User: The target is a PIN family toxin component of a Nitrospirota toxin-antitoxin system, possibly one domain of it: MKVVIDCNIFISAGLNRGTCRDLIYELIEHHTVYFSPEIIEEYTVVINRPKFQKVPAFNLILQDLGTVAIIVKPVQLSFKLADPNDETYLATALTAKANVIITGNKKHFPLDEYEGVKILSPREFLDLL

The starting nanobody, numbered sequentially, is: QVQLVESGGGLVQPGGSLRLSCAASGSILELNQIGWYRQAPGEQRESVASMILFFGISYADSVKGRFTISRDNAKNTVALQMNSLKPEDTAVYYCHAARNREGGYVSYWGQGTQVTVSS

Folding the sequences together gives this model.
């Protein structure tokens, strides 16, 4: 599938062995992951916080994602969401013609689907496979 | 198409420092990878330092602890701070960028800047 990943899923994958780490390596090996420059900047800001600076898994995961990821320059949405950061994920997914946005914050998206892009949790995505 | 222009090379004594800069013609945030290679006369070009998605950093073993890669997103530049320079660091240093696109991976190279470490 063609997917966009919420930053909090990456953070969880870096901090703990668990569902989010298993998900990211499933995506690296068997799917296509899309980013935009704005999403990359969000990842950069978050992982440079002092509490994350000594987490070695972040660099390993970033190397693997960076090898396979495709970066797109998103077009602006014709509508707004409550959180401008969520608009960035949706704009990226629509520009890439992605199948899914994977997020732990589904309630930030009033619809379950936008122009063929489904909004799924990590567990919901893994249960589809 | 991305154009890369290096600067900051020169002649320096052993133990000295230099700072290389690479200016990109477009946003560096659209690149999967950007960094530095070097080539000494008669040698193969080798990776020195790279940024993957601008926060995954890798160094060659021979430069770890001496060289530091950094970026300036507003200026679309990537820098290599080179400290404790040795004669074996003498080479042409190249800026390199790569982008994954649907249909393939594309590399871009600068023209190079000479670094000479000599007593």
């Amino acid at each position: 599938m063609k997917v966009v990943i919420d930053c909090n899923i990456f953070i969880s994958a870096g901090l703990n062995r668990g569902t989010c780490r298993d998900l990211i390596y499933e995506l690296i090996e068997h799917h296509t992951v899309y980013f935009s420059p704005e999403i990359i900047e969000e990842y950069t800001v978050v992982i440079n916080r002092p509490k994350f600076q000594k987490v070695p898994a972040f660099n390993l995961i970033l190397q693997d994602l960076g090898t396979v990821a495709i970066i797109v320059k998103p077009v602006q949405l014709s509508f707004k969401l409550a959180d401008p950061n969520d608009e960035t994920y949706l704009a990226t997914a629509l520009t890439a013609k992605a199948n899914v946005i994977i997020t732990g914050n589904k309630k930030h998206f009033p619809l379950d689907e936008y122009e063929g892009v489904k909004i799924l949790s990590p567990r919901e995505f893994l249960d589809l496979l | 198409q991305v154009q890369l222009v290096e600067s900051g090379g020169g002649l320096v004594q052993p133990g000295g420092s230099l700072r290389l800069s690479c200016a990109a013609s477009g946003s560096i945030l659209e690149l999967n990878q950007i960094g530095w290679y070097r080539q000494a006369p008669g040698e193969q070009r080798e990776s020195v330092a790279s940024m993957i998605l601008f926060f995954g950093i890798s160094y060659a073993d021979s430069v770890k602890g001496r060289f530091t890669i950094s970026r300036d997103n507003a200026k679309n530049t990537v820098a290599l701070q080179m400290n404790s320079l040795k004669p074996e660091d003498t080479a042409v240093y190249y800026c390199h960028a790569a982008r994954n696109r649907e249909g393939g991976y594309v590399s871009y190279w600068g023209q190079g800047t000479q670094v000479t470490v000599s007593s």

All structures and binding effects here are computed rather than measured.

Binder G56 in CDR2 has no steady target contact. In which direction does G56L push binding?

Model: Sharply upward, in the prediction. L56 packs against target N59, L62 and Q63, probably covering helix surface that glycine leaves bare. This becomes the baseline.

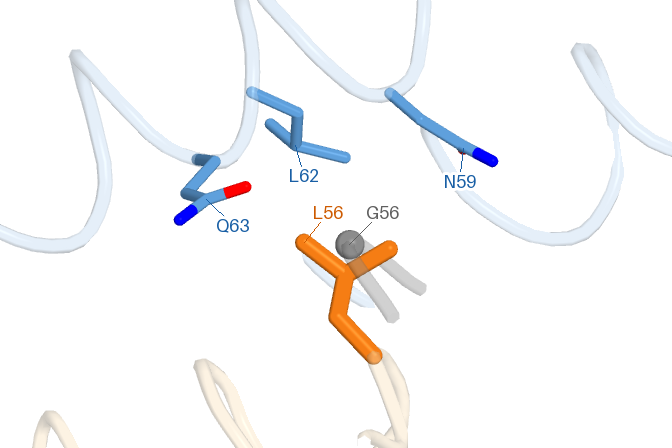
G56L beside target N59, L62 and Q63, with old side chains gray, new ones orange and target residues blue. Here and below, any dashes link polar atoms that lie close in one sampled model; some don't hold up in repeat predictions, and the text doesn't count them.

User: Binder L29 in CDR1 rests on target P37. If L29F were the only difference from the baseline, would binding remain the same?

Model: Yes, it is predicted to stay about the same. The ring finds only that same proline, so extra bulk seems to add little. L29 stays.

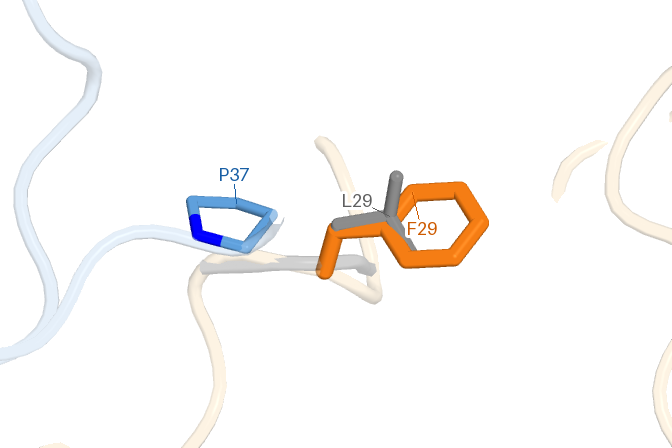
L29F beside target P37.

User: Binder F54 contacts target P37 and I40. In CDR3, R101 grazes target I70, while E102 forms a salt bridge with target K2 and a hydrogen bond to Y34. What do F54I, R101F and E102D do to affinity?

Model: They leave predicted affinity roughly alone and are not kept. I54 has no steady contact, F101 grazes target I70, and the shorter D102 only brushes K2 and I70. The lost contacts apparently matter little here, unless effects cancel.

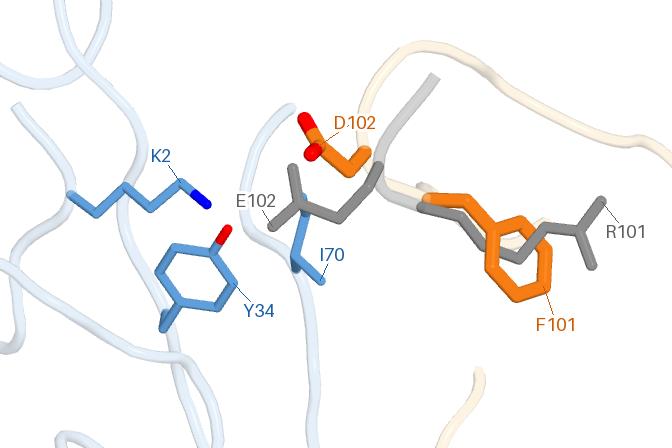
E102D and R101F with target K2, Y34 and I70.

User: Binder L53 packs against target I40, L62 and G66. Does L53P help or hurt?

Model: It is predicted to help and joins the baseline. P53 keeps target I40 and G66, while binder F54 gains F35, Y43 and L62, though binder F55 and L56 shed some contacts. Proline restricts the backbone and may shape CDR2 so that F54 settles into this hydrophobic pocket.

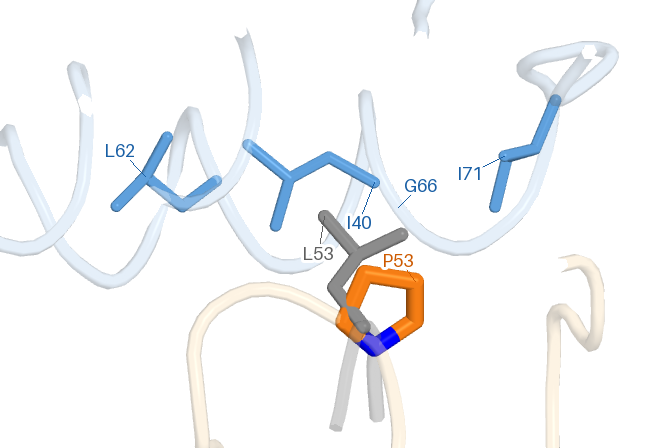
L53P with target I40, L62, G66 and I71.

User: Binder P53 sits on target I40 and G66, and binder F55 on target T44. Which way do P53T and F55M push binding?

Model: Downward, the model says, so both are dropped. Their packing partners are unchanged, and T53 adds a hydrogen bond to target G66's backbone. But binder R99 and N100 lose backbone bonds to target I71, T67 and A69. Removing proline may loosen the fit, though neither mutation is isolated.

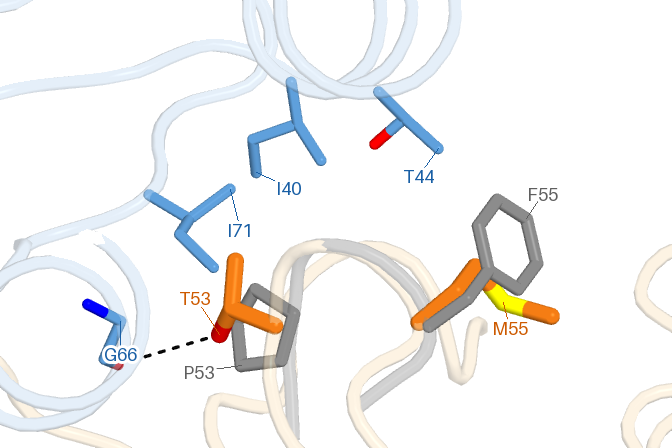
P53T and F55M with target I40, T44, G66 and I71.

User: Binder F54 now nestles among target F35, I40, Y43, L62, L65 and G66, with binder F55 on T44. With F54L and F55Y, would binding remain the same?

Model: No, it is predicted to decrease, and the baseline stands. Y55 reaches target I40, E41 and T44, but L54 makes no steady contact, and the same CDR3 bonds disappear. The vacated pocket is the likelier cause.

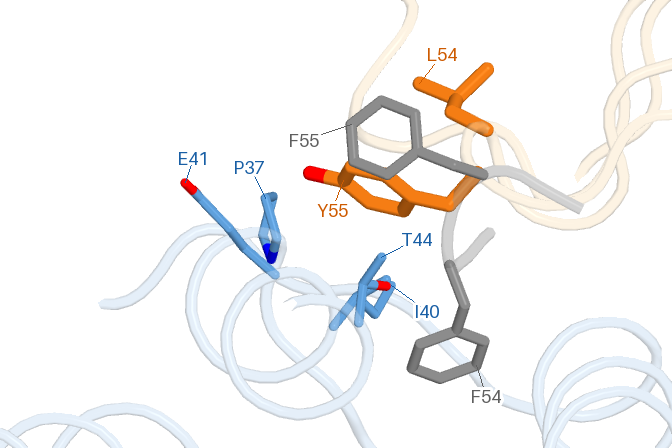
F54L and F55Y, the old binder overlaid on the new pose, with target P37, I40, E41 and T44.

User: Binder L31 skims target I71, and binder I52 leans on target Q63. What do L31I and I52M do to affinity?

Model: Expected affinity hardly moves, so neither is kept. I31 still skims I71, while M52 spreads over target Q63, G66 and T67. Binder Y105 gains a backbone bond to T67, but R99 and N100 again lose bonds, perhaps offsetting the gains.

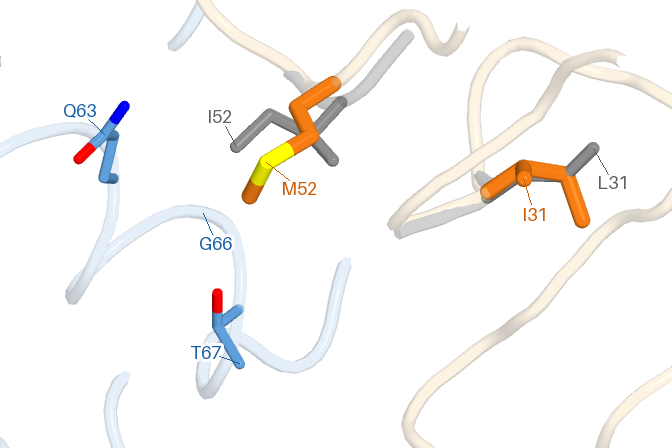
I52M and L31I with target Q63, G66 and T67.

User: With binder L31 at the edge of target I71 and binder F54 in its pocket, does L31I plus F54T help or hurt?

Model: It hurts badly in the prediction and is discarded. No reliable pose emerges, so new contacts cannot be read. L31I was tolerated alongside I52M, which suggests that small, polar threonine cannot replace the ring.

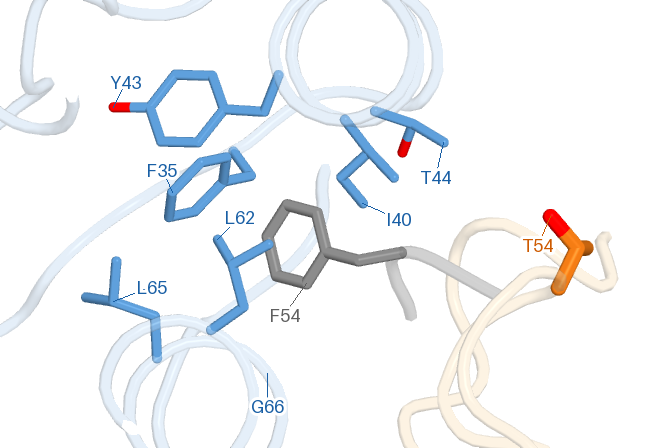
The F54T variant overlaid on the earlier pose, with target F35, I40, Y43, T44, L62, L65 and G66.

User: Binder N100 hydrogen bonds to the backbone of target T67, V68 and A69. In which direction does N100Y push binding?

Model: Steeply downward, as modelled, so N100 stays. Y100 lies against target V68 and I70 without those bonds, and binder P53 slips off target I40. This exposed backbone probably needs a compact polar partner more than a ring.

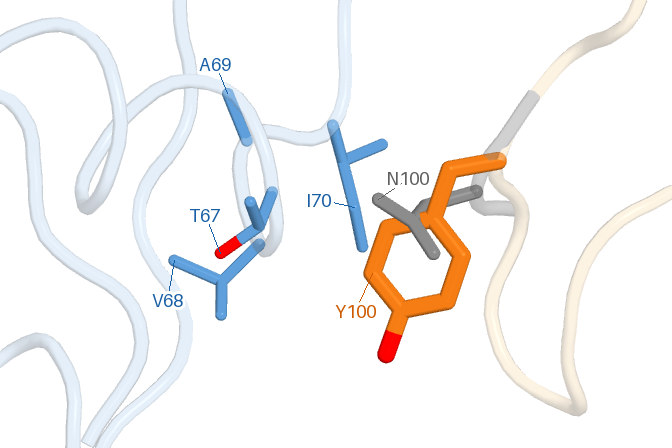
N100Y with target T67, V68, A69 and I70.

User: Binder F54 occupies the pocket around target F35 and Y43. If F54W were the only difference, would binding remain the same?

Model: No, a large decrease is predicted, and F54 stays. W54 retains target F35, I40 and L62 and bonds to L62's backbone, but misses Y43, L65 and G66. Binder N100 also loses its bonds to target T67 and A69. Tryptophan seems too big, so the pocket likely selects for shape as well as hydrophobicity.

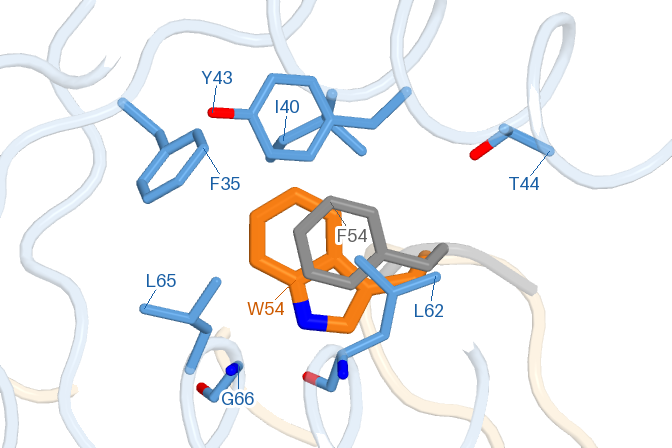
F54W with target F35, I40, Y43, T44, L62, L65 and G66.

User: Binder E30 packs against target I71, and binder R101 grazes target I70. What do E30L and R101E do to affinity?

Model: They raise predicted affinity, and both enter the baseline. L30 covers target P37, I71, V72 and K73, E101 still only grazes I70, and binder E102 now packs against target Y34. Leucine plausibly suits this largely nonpolar patch better than glutamate, though the charge reversal at 101 could contribute.

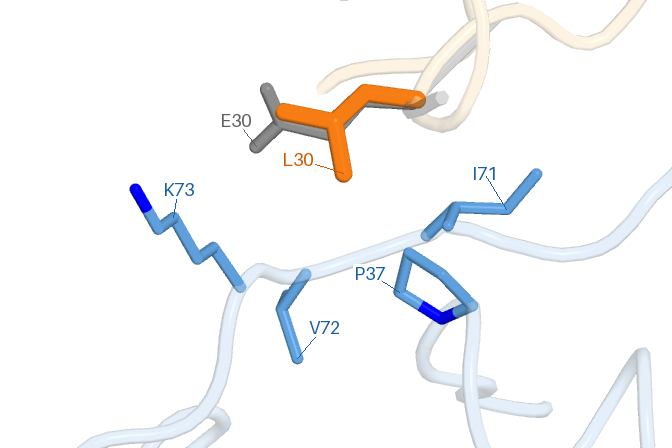
E30L with target P37, I71, V72 and K73.

User: Binder F55 now has no steady contact. Does F55Y help or hurt?

Model: Neither, by the prediction, so F55 remains for now. Y55 hydrogen bonds to target E41 and packs against T44, but an exposed bond may gain little over bonding with water. This also points toward F54L as the earlier pair's problem.

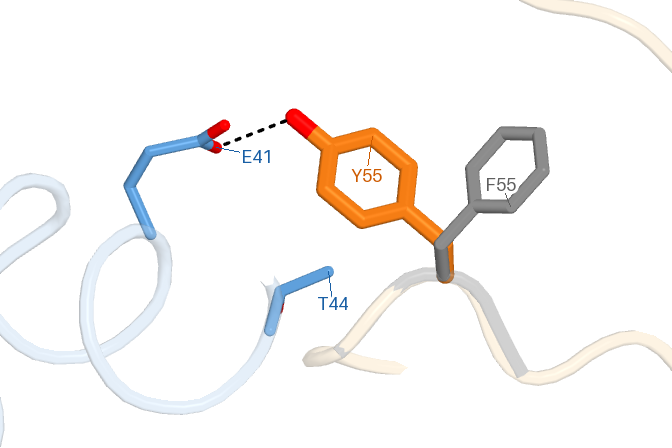
F55Y with target E41 and T44.

User: Binder N32 in CDR1 hydrogen bonds to the backbone of target G66 and A69. Which way does N32R push binding?

Model: Far downward, as computed, so N32 stays. R32 touches target T67 and bonds to its backbone instead. The pose shifts, separating binder I52 from target Q63 and breaking binder R99's bond to target I71. Arginine is probably too long for this close approach.

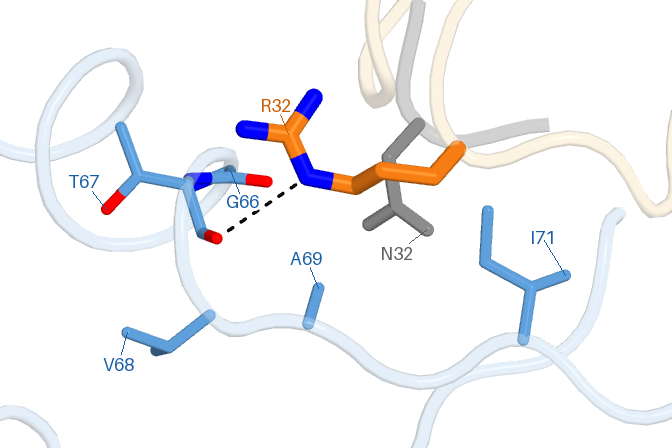
N32R with target G66, T67, V68, A69 and I71.

User: Binder I52 contacts target Q63, while binder F55 and A98 have no steady partner. With I52N, F55Y and A98I, would binding remain the same?

Model: No, it is predicted to increase, and all three join the baseline. N52 hydrogen bonds to target L62's backbone, Y55 brushes T44, and I98 has no steady contact. Binder P53 gains target I71, although R99 loses its bond there. N52's bond is a plausible reason, but an indirect effect of I98 cannot be excluded.

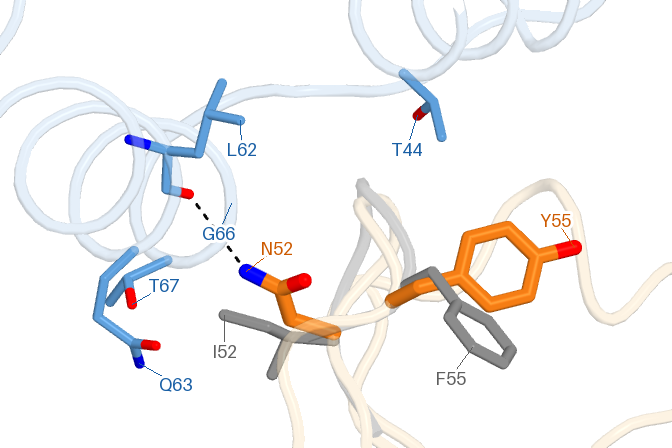
I52N and F55Y with target T44, L62, Q63, G66 and T67.

User: Binder L30 covers the target's P37 and I71 patch, L56 its N59, L62 and Q63, and E102 pairs with its K2 and Y34. What do L30G, L56G and E102N do to affinity?

Model: They greatly reduce predicted affinity and are dropped. G30 only skims target I71, G56 loses steady contact, and N102 rests on I70 without the salt bridge. Binder N52 and N100 also lose backbone bonds. Stripping the leucines likely matters most, given G56L's gain and the tolerated design containing E102D, but the effects are not separated.

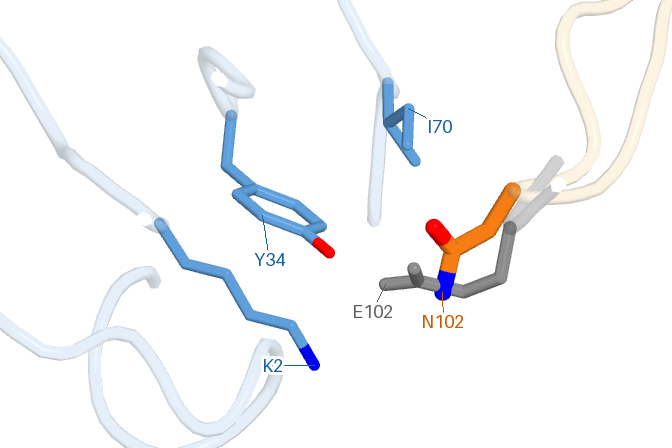
E102N with target K2, Y34 and I70.

User: Binder L30 lies on target P37, I71, V72 and K73, and binder L31 just reaches I71. Do L30Y and L31W help or hurt?

Model: Neither, as predicted binding is about level, so the baseline stands. Both rings meet the same target residues as the leucines, suggesting that the patch is already adequately covered.

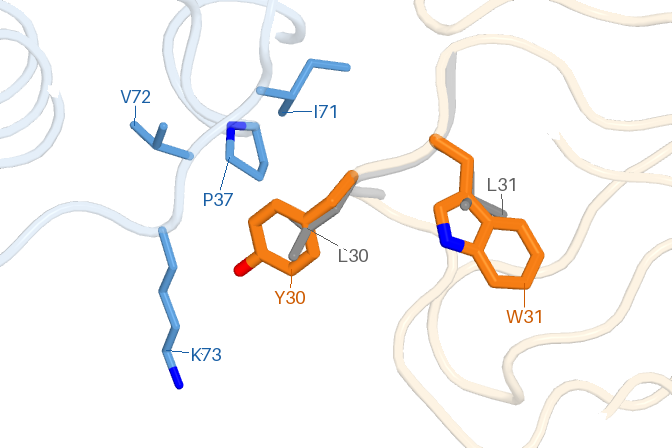
L30Y and L31W with target P37, I71, V72 and K73.

User: Which design is best overall?

Model: The one carrying E30L, I52N, L53P, F55Y, G56L, A98I and R101E, with a confidently modelled interface and far better predicted binding than the start: QVQLVESGGGLVQPGGSLRLSCAASGSILLLNQIGWYRQAPGEQRESVASMNPFYLISYADSVKGRFTISRDNAKNTVALQMNSLKPEDTAVYYCHAIRNEEGGYVSYWGQGTQVTVSS

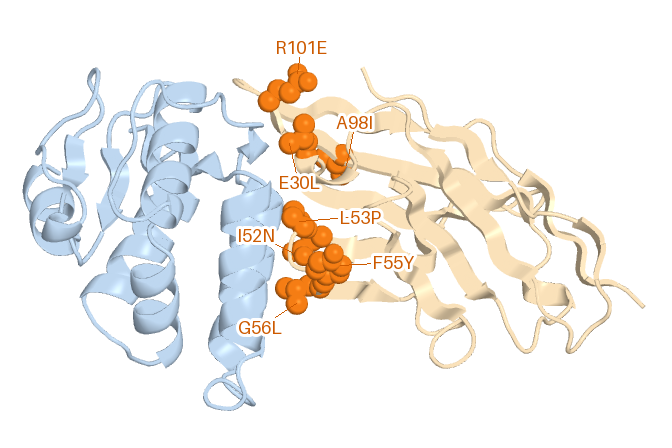
The final complex, target pale blue and binder pale orange, with side chains that differ from the start as orange spheres.

User: What does this target want from a binder?

Model: The predictions favor hydrophobic packing combined with short polar side chains that bond to target backbone. In CDR2, that means phenylalanine at 54 in the pocket around target F35 and Y43, proline at 53 beside it, and leucine at 56 against the helix bearing target L62. In CDR1, leucine or tyrosine at 30 covers the target's P37 and I71 patch.

Asparagines at binder 32 and 100 suit the target backbone from G66 to A69, and one at 52 may help at L62. Binder E102's salt bridge appears less essential, and positions 29, 31, 55 and 101 look tolerant.

The predictions disfavor long or bulky replacements at 32 and 100, glycine at 56 and probably 30, and either shrinking or enlarging F54 once it occupies its pocket.